# Exploring a minibinder for an Arc-like DNA binding domain protein

The target is an Arc-like DNA binding domain-containing protein from Bacteroidaceae.

Target sequence: MAAKETKTVTLRLPKEMVEYLTRENESINQAIIDEISRARQMKLIALLELKGIFSKNEWIFFADAFNGTLYEDFMCGNVNIFIADIEDAERYENKATMHKVDLKELIAKLKKLHGANINAIYERINDYWENYEKIDIEKWADF

Starting binder: SQEEEDLKVKNRVSDLLDNLAHALKRYEKILREGDYERLEKAYEELKALFEEGNPKNYKEIEKRLRQVFKDVKAAYPRALQ

Backbone model:
Amino acid sequence: MAAKETKTVTLRLPKEMVEYLTRENESINQAIIDEISRARQMKLIALLELKGIFSKNEWIFFADAFNGTLYEDFMCGNVNIFIADIEDAERYENKATMHKVDLKELIAKLKKLHGANINAIYERINDYWENYEKIDIEKWADF
Amino acid sequence: SQEEEDLKVKNRVSDLLDNLAHALKRYEKILREGDYERLEKAYEELKALFEEGNPKNYKEIEKRLRQVFKDVKAAYPRALQ
């Protein structure tokens, strides 16, 4: 079993944050590790819940339609704002037709999801566009 | 070919411009006036540069457009305060 590599860092944190993180007598170092690990696990779970929900064509539609779309609509925690934008924007209908996506069925799927799932969709789209020159979109869309 | 690559970048820039115009229209009443005016000016400059039709500029326009989207993202929390 390989030893885990570590790197020492120095942080300045608000006093109340330190008090919160160590409220149960754990070290600040371990408390930070635990919080980050839990957040990463929750993000992974939300992403894995999406597996198999959307077709390849629907993922390609997401990437094409949301090239440059604002993440903040999702971060406000209101999936309904995102859905309303899709329903009212005629341009999404054209892109859905182009990719052979039934927009009504897509919206129905989105309405069954919770905010963490919607954030995972956005993060997947953002990862594609951050690395699109190196990513095969057909492979990326097979999720 | 160079022509195929130029067309791909042109299409991405065209989509980014359309999406940015939509975003600015949506957030015109939400963003702080100074933030909105600055972002709209950046959009108009990049749109005009794109309309000159020089493929040599397309990748730089794309890079700057993606930065404008990041700047809109940064401006949104300020508007909520």
């Amino acid at each position: 079993m390989a030893a885990k590599e570590t790197k020492t860092v120095t942080l300045r944190l608000p006093k109340e944050m330190v008090e919160y993180l160590t409220r149960e007598n754990e070290s600040i170092n371990q408390a930070i590790i635990d919080e980050i690990s839990r957040a990463r696990q929750m993000k992974l779970i939300a992403l894995l819940e999406l597996k198999g929900i959307f077709s390849k064509n629907e993922w390609i539609f997401f990437a094409d339609a949301f090239n440059g779309t604002l993440y903040e609509d999702f971060m406000c925690g209101n999936v309904n704002i995102f859905i309303a934008d899709i329903e009212d924007a005629e341009r999404y209908e054209n892109k859905a037709t182009m990719h052979k996506v039934d927009l009504k069925e897509l919206i129905a799927k989105l309405k069954k999801l919770h905010g963490a799932n919607i954030n995972a969709i956005y993060e997947r789209i953002n990862d594609y566009w951050e690395n699109y020159e190196k990513i095969d979109i057909e492979k990326w869309a097979d999720f | 070919s160079q022509e195929e690559e130029d067309l791909k970048v042109k299409n991405r820039v065209s989509d980014l411009l359309d999406n940015l115009a939509h975003a600015l229209k949506r957030y015109e009443k939400i963003l702080r006036e100074g933030d909105y005016e600055r972002l709209e000016k950046a959009y108009e400059e990049l749109k005009a540069l794109f309309e000159e039709g020089n493929p040599k500029n397309y990748k730089e326009i794309e890079k700057r457009l993606r930065q404008v989207f990041k700047d809109v993202k940064a401006a949104y929390p300020r508007a909520l305060q």

All structures and binding effects here are computed predictions, not experimental measurements.

## 1. Positions 5, 12 and 77

Q: Binder R12, in helix 1, packs against target W129 and Y132 and hydrogen-bonds to the latter, while E5 and P77 have no steady contacts. What follows from E to I at position 5, R to S at position 12 and P to F at position 77?

A: Computed binding goes up, and this variant becomes the baseline. In a shifted pose, S12 keeps the aromatic packing and hydrogen-bonds to target N67, I5 meets target E133, and F77 grazes target D73. Binder K8 and K59 also gain contacts. A smaller residue 12 may allow closer seating, but the edits cannot be credited separately.

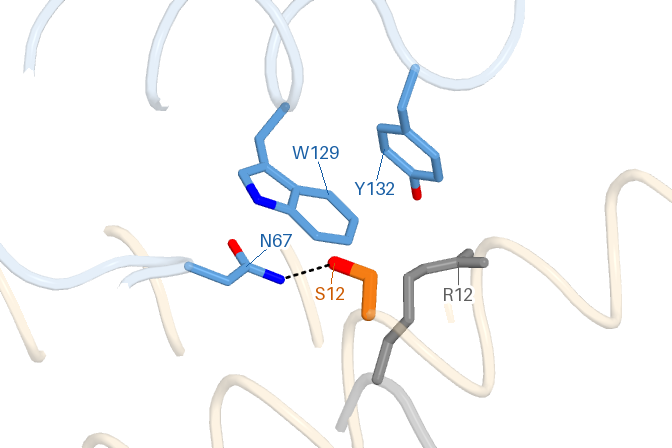
R to S at position 12 beside target N67, W129 and Y132, with the old side chain gray, the new orange and the target blue. The close-ups each come from a single predicted structure, whose polar contacts are dashed; a bond that most other predictions lack is treated as absent in the text.

## 2. Position 9

Q: Binder V9 only brushes target Y132. How does V to Y at position 9 fare?

A: It ranks worse. Y9 packs against target Y132 and E133 and hydrogen-bonds to E133, but packing on target D85 and L70 is lost. The ring may disturb the fit farther along.

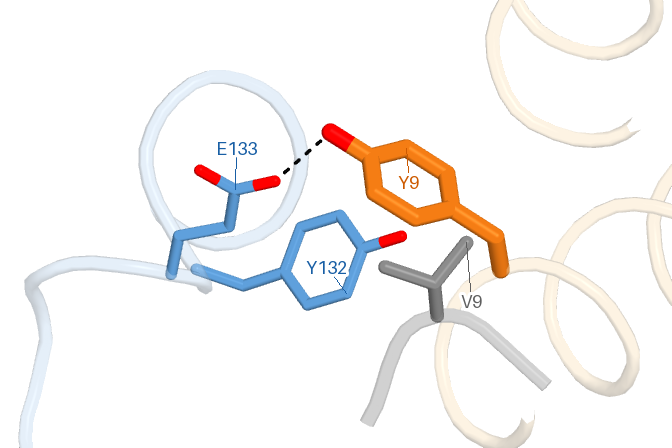
V to Y at position 9, near target Y132 and E133.

## 3. Position 12

Q: Binder S12 hydrogen-bonds to target N67 and lies against W129 and Y132. What about S to Y at position 12?

A: Computed binding goes down. Y12 touches all three, but both it and binder R66 lose their hydrogen bonds to N67. Bulk probably disrupts this polar cluster.

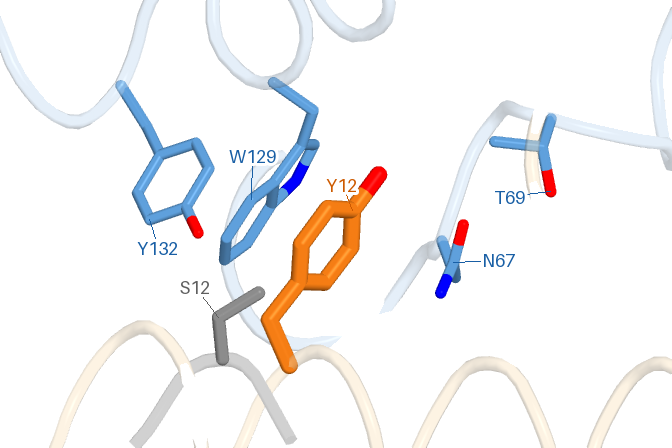
S to Y at position 12, among target N67, W129 and Y132.

## 4. Position 22

Q: Binder H22 hydrogen-bonds to target D85 and packs against R91 and Y92. What does H to W at position 22 do?

A: The variant ranks worse. W22 merely rests on D85, giving up the other interactions. Its fused rings may fit this polar patch poorly.

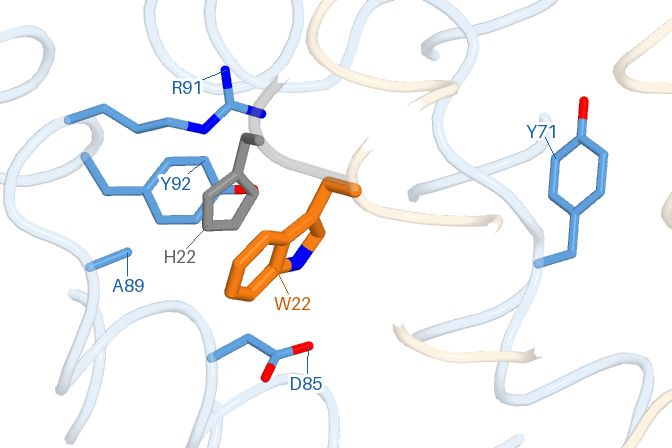
H to W at position 22, near target D85, R91 and Y92.

## 5. Position 19

Q: Binder N19 hydrogen-bonds to target R91 and the backbone of A65 and N67. What happens with N to G at position 19?

A: Computed binding goes down. The pose shifts, and G19 just skims target G68. Losing the side-chain amide, which both donates and accepts hydrogen bonds, likely removes an anchor.

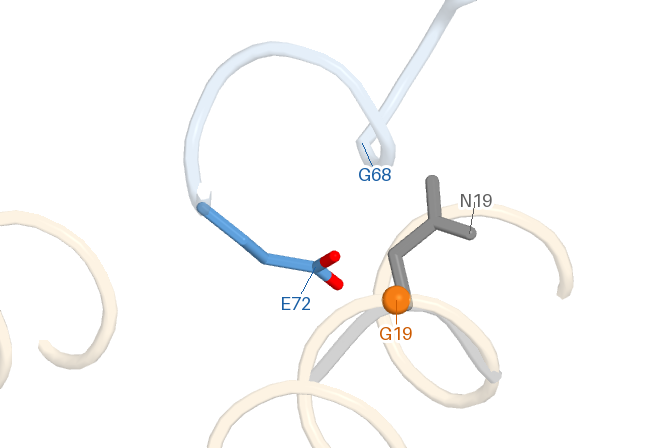
N to G at position 19, near target G68 and E72, with the old binder laid onto the new pose.

## 6. Positions 19, 73 and 77

Q: Besides N19's hydrogen bonds, the baseline has K73 salt-bridging target D73 and packing on L70 and F74, and F77 grazing D73. How do N to H at position 19, K to R at position 73 and F to Y at position 77 compare?

A: Together they rank worse. H19 keeps the backbone bond to target N67 but loses those to A65 and R91. R73 and Y77 reach only target F74, without a salt bridge. Either polar loss could matter.

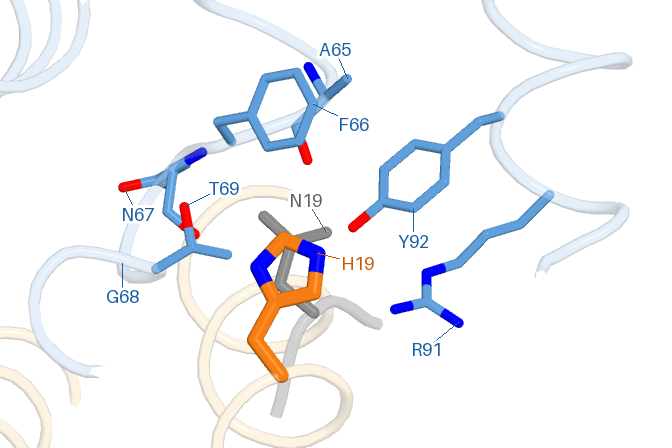
N to H at position 19, beside target A65, N67 and R91.

## 7. Positions 15, 19 and 66

Q: Binder D15 touches target N67 and sits near the similarly charged D64, while N19 and R66 both hydrogen-bond to N67. What comes of D to H at position 15, N to H at position 19 and R to I at position 66?

A: Computed binding goes down sharply, and no reliable pose emerges. Changing so many of N67's partners may be responsible, though no single edit can be blamed.

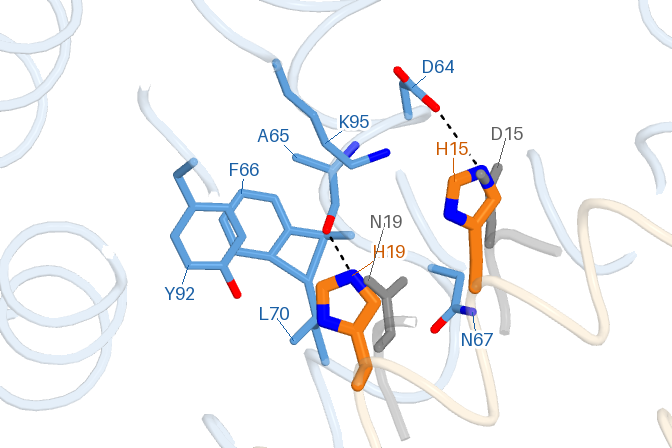
D to H at position 15 and N to H at position 19, near target D64 and N67.

## 8. Position 9

Q: With binder V9 lightly touching target Y132, what is the effect of V to L at position 9?

A: This ranks worse. L9 touches Y132 just as lightly, while binder K8 loses its bond to that residue's backbone. The longer side chain may nudge the helix.

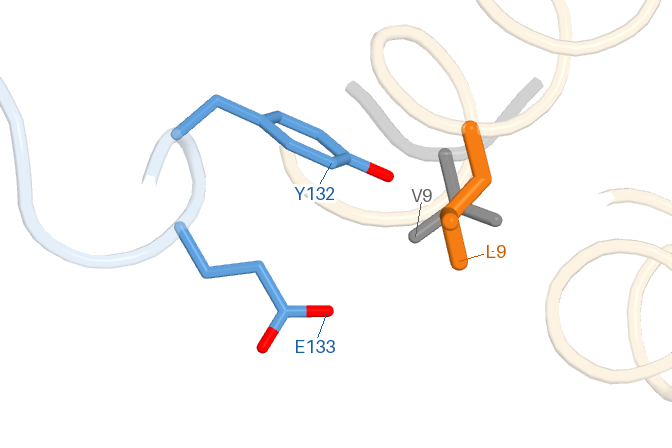
V to L at position 9, near target Y132 and E133.

## 9. Position 19

Q: Binder N19 bonds to the target's backbone at A65 and N67, and to R91. How does N to I at position 19 turn out?

A: It ranks far worse, with no dependable placement on the target. Isoleucine is similar in size, but its side chain cannot hydrogen-bond, so it probably leaves these polar partners unsatisfied.

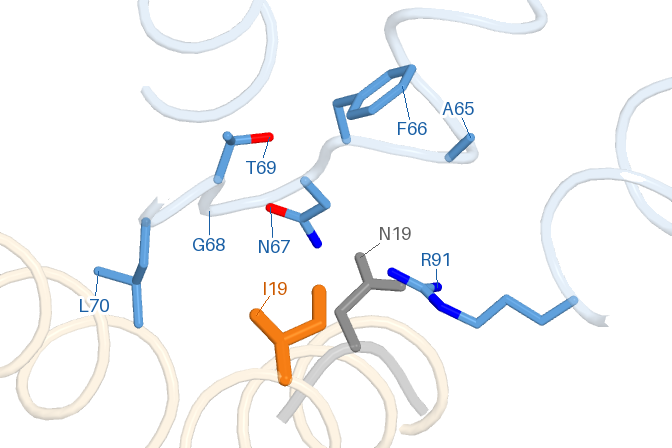
N to I at position 19, beside target A65, N67 and R91.

## 10. Position 73

Q: Binder K73, in helix 3, salt-bridges target D73 and packs against L70 and F74. What follows from K to N at position 73?

A: Computed binding goes up, giving a new baseline. N73 simply rests against target D73, and binder N19 gains a bond to the backbone of target D64. The shorter residue may let the binder settle, outweighing the lost salt bridge.

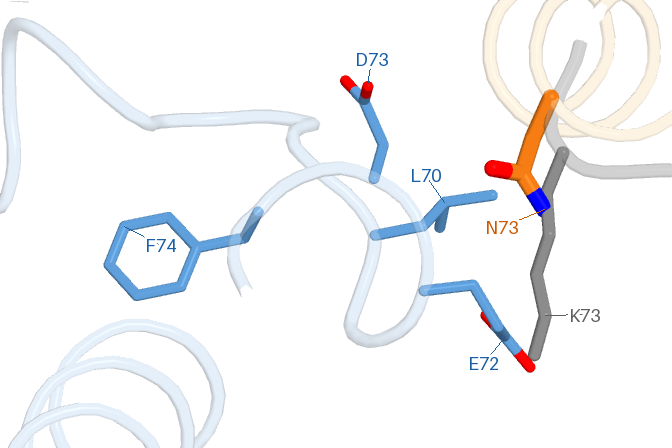
K to N at position 73, near target L70, D73 and F74.

## 11. Positions 8, 12 and 26

Q: Binder K8 bonds to the backbone of target Y132 and I135, S12 bonds to N67, and R26 salt-bridges D85. What about K to A at position 8, S to R at position 12 and R to K at position 26?

A: The combination ranks worse. A8 has no lasting contact, R12 bonds to target Y132 instead of N67, and K26 pairs with target D73. Binder I5 and V9 lose their packing, suggesting that the start of helix 1 loosens.

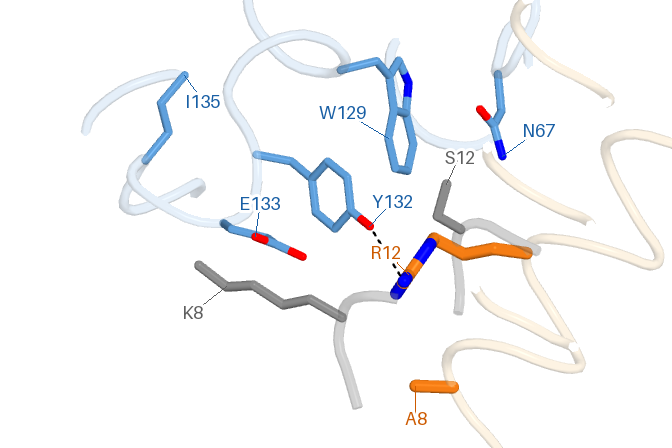
K to A at position 8 and S to R at position 12, near target N67, Y132 and I135.

## 12. Position 77

Q: Binder F77 now grazes target E72. What does F to N at position 77 do?

A: Computed binding is about unchanged, so F77 stays. N77 makes no steady contact, suggesting that the ring contributes little.

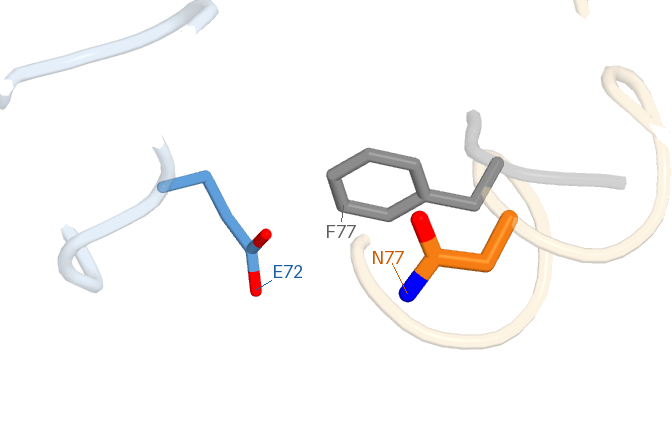
F to N at position 77, near target E72.

## 13. Positions 5, 9 and 16

Q: Binder I5, V9 and L16 pack against target E133, Y132 and N67, respectively. What happens with I to M at position 5, V to I at position 9 and L to K at position 16?

A: The variant ranks far worse, and its pose is uncertain. Burying a charge at position 16 could be costly, but enlarging position 9 is also suspect.

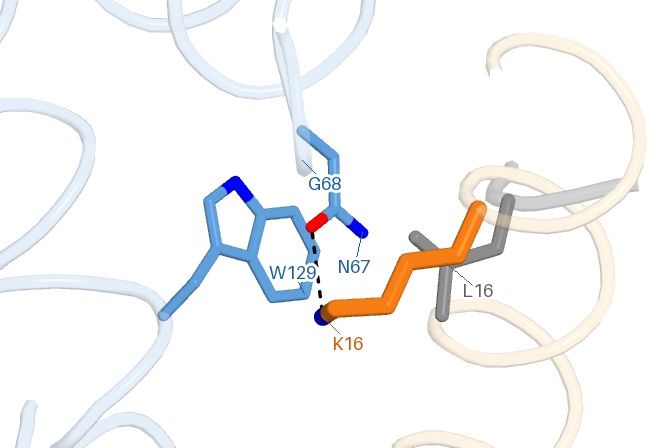
L to K at position 16, near target N67, G68 and W129.

## 14. Position 15

Q: Binder D15 packs against target N67 and the likewise negative D64. How does D to S at position 15 fare?

A: Computed binding goes up, and the edit joins the baseline. S15 hydrogen-bonds to D64's side chain and backbone, and binder D18 gains a salt bridge with target R91. The likely benefit is replacing repulsion with hydrogen bonding.

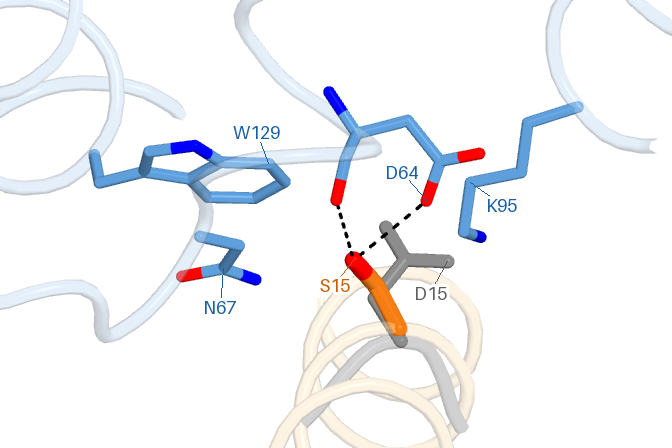
D to S at position 15, near target D64, N67 and K95.

## 15. Position 46

Q: Binder L46, in helix 2, has no steady target contact. What comes of L to N at position 46?

A: It ranks about the same and is not kept. N46 also lies away from the target, which probably explains the indifference.

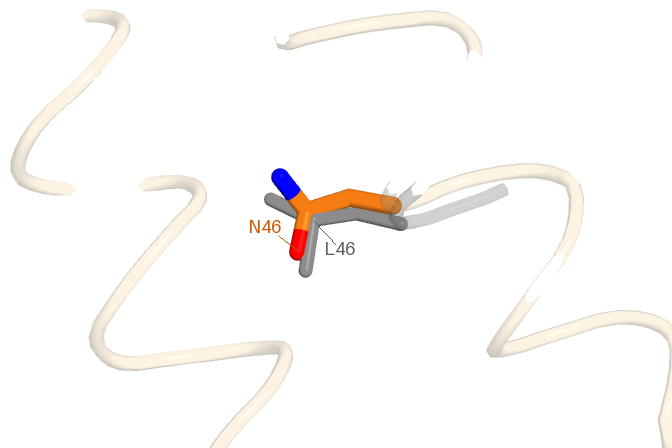
L to N at position 46, with no target residue close enough to draw.

## 16. Positions 7, 22 and 74

Q: Binder H22 now packs against target R91, while L7 and A74 lack steady contacts. How do L to A at position 7, H to Y at position 22 and A to V at position 74 compare?

A: Computed binding holds roughly level, and the baseline stands. Y22 touches target R91 and Y92, while A7 and V74 stay clear. A single ring seems tolerable at position 22.

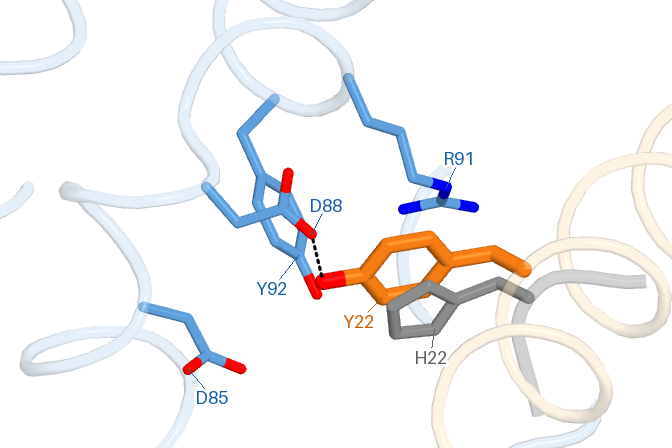
H to Y at position 22, near target D85, R91 and Y92.

## 17. Positions 8, 9 and 69

Q: Binder K8 bonds to the backbone of target Y132, E133 and I135, V9 packs on Y132, and F69 covers G68. What follows from K to A at position 8, V to N at position 9 and F to M at position 69?

A: Computed binding goes down steeply, leaving no trustworthy pose. Alanine cannot replace lysine's side-chain bonds, so the hold around target Y132 may fail, though the edits are confounded.

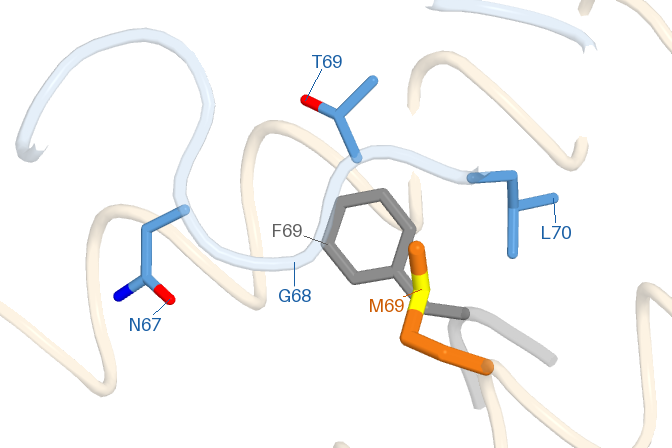
F to M at position 69, near target G68 and L70.

## 18. Position 69

Q: Binder F69 lies over target G68. What does F to M at position 69 do alone?

A: It ranks about the same, so F69 stays. M69 covers G68 too, suggesting that either hydrophobic side chain serves. This points to positions 8 and 9 in the previous variant's decline.

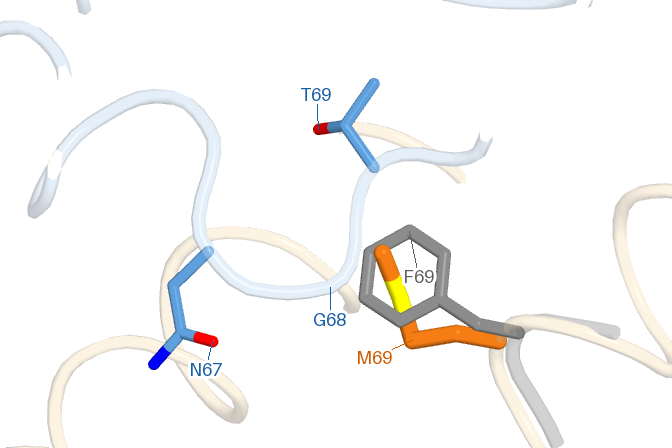
F to M at position 69, beside target N67, G68 and T69.

## The resulting design

The best design is variant 14, which ranks far better than the start and has a confidently predicted interface. It carries E to I at position 5, R to S at position 12, D to S at position 15, K to N at position 73 and P to F at position 77.

Final binder: SQEEIDLKVKNSVSSLLDNLAHALKRYEKILREGDYERLEKAYEELKALFEEGNPKNYKEIEKRLRQVFKDVNAAYFRALQ

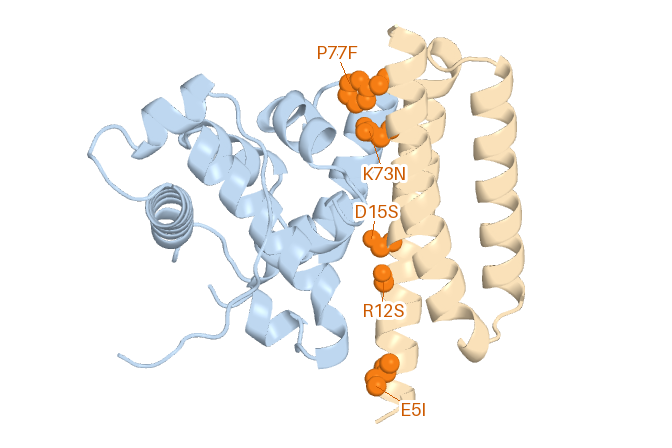
The final complex, with the target pale blue, the binder pale orange and changed side chains as orange spheres.

## What the predictions favor

The predictions favor compact polar side chains on binder helix 1, facing target D64 through N67. Asparagine at position 19 appears central, bonding to that backbone and to R91. Serine suits position 15 beside target D64, and position 12 between target N67, W129 and Y132.

Around target Y132, the favored arrangement has binder K8 reaching the backbone and a small V9 packing alongside. Binder L16 and R66 flank target N67, though neither is tested alone. On helix 3, position 69 accepts phenylalanine or methionine over target G68, and position 73 prefers asparagine to lysine. Positions 46 and 77 appear to matter little.

The predictions argue against bulk at positions 9 and 12, tryptophan at 22, negative charge at 15 and losing the amide at 19. An added local contact seems worthwhile only if the surrounding interface survives.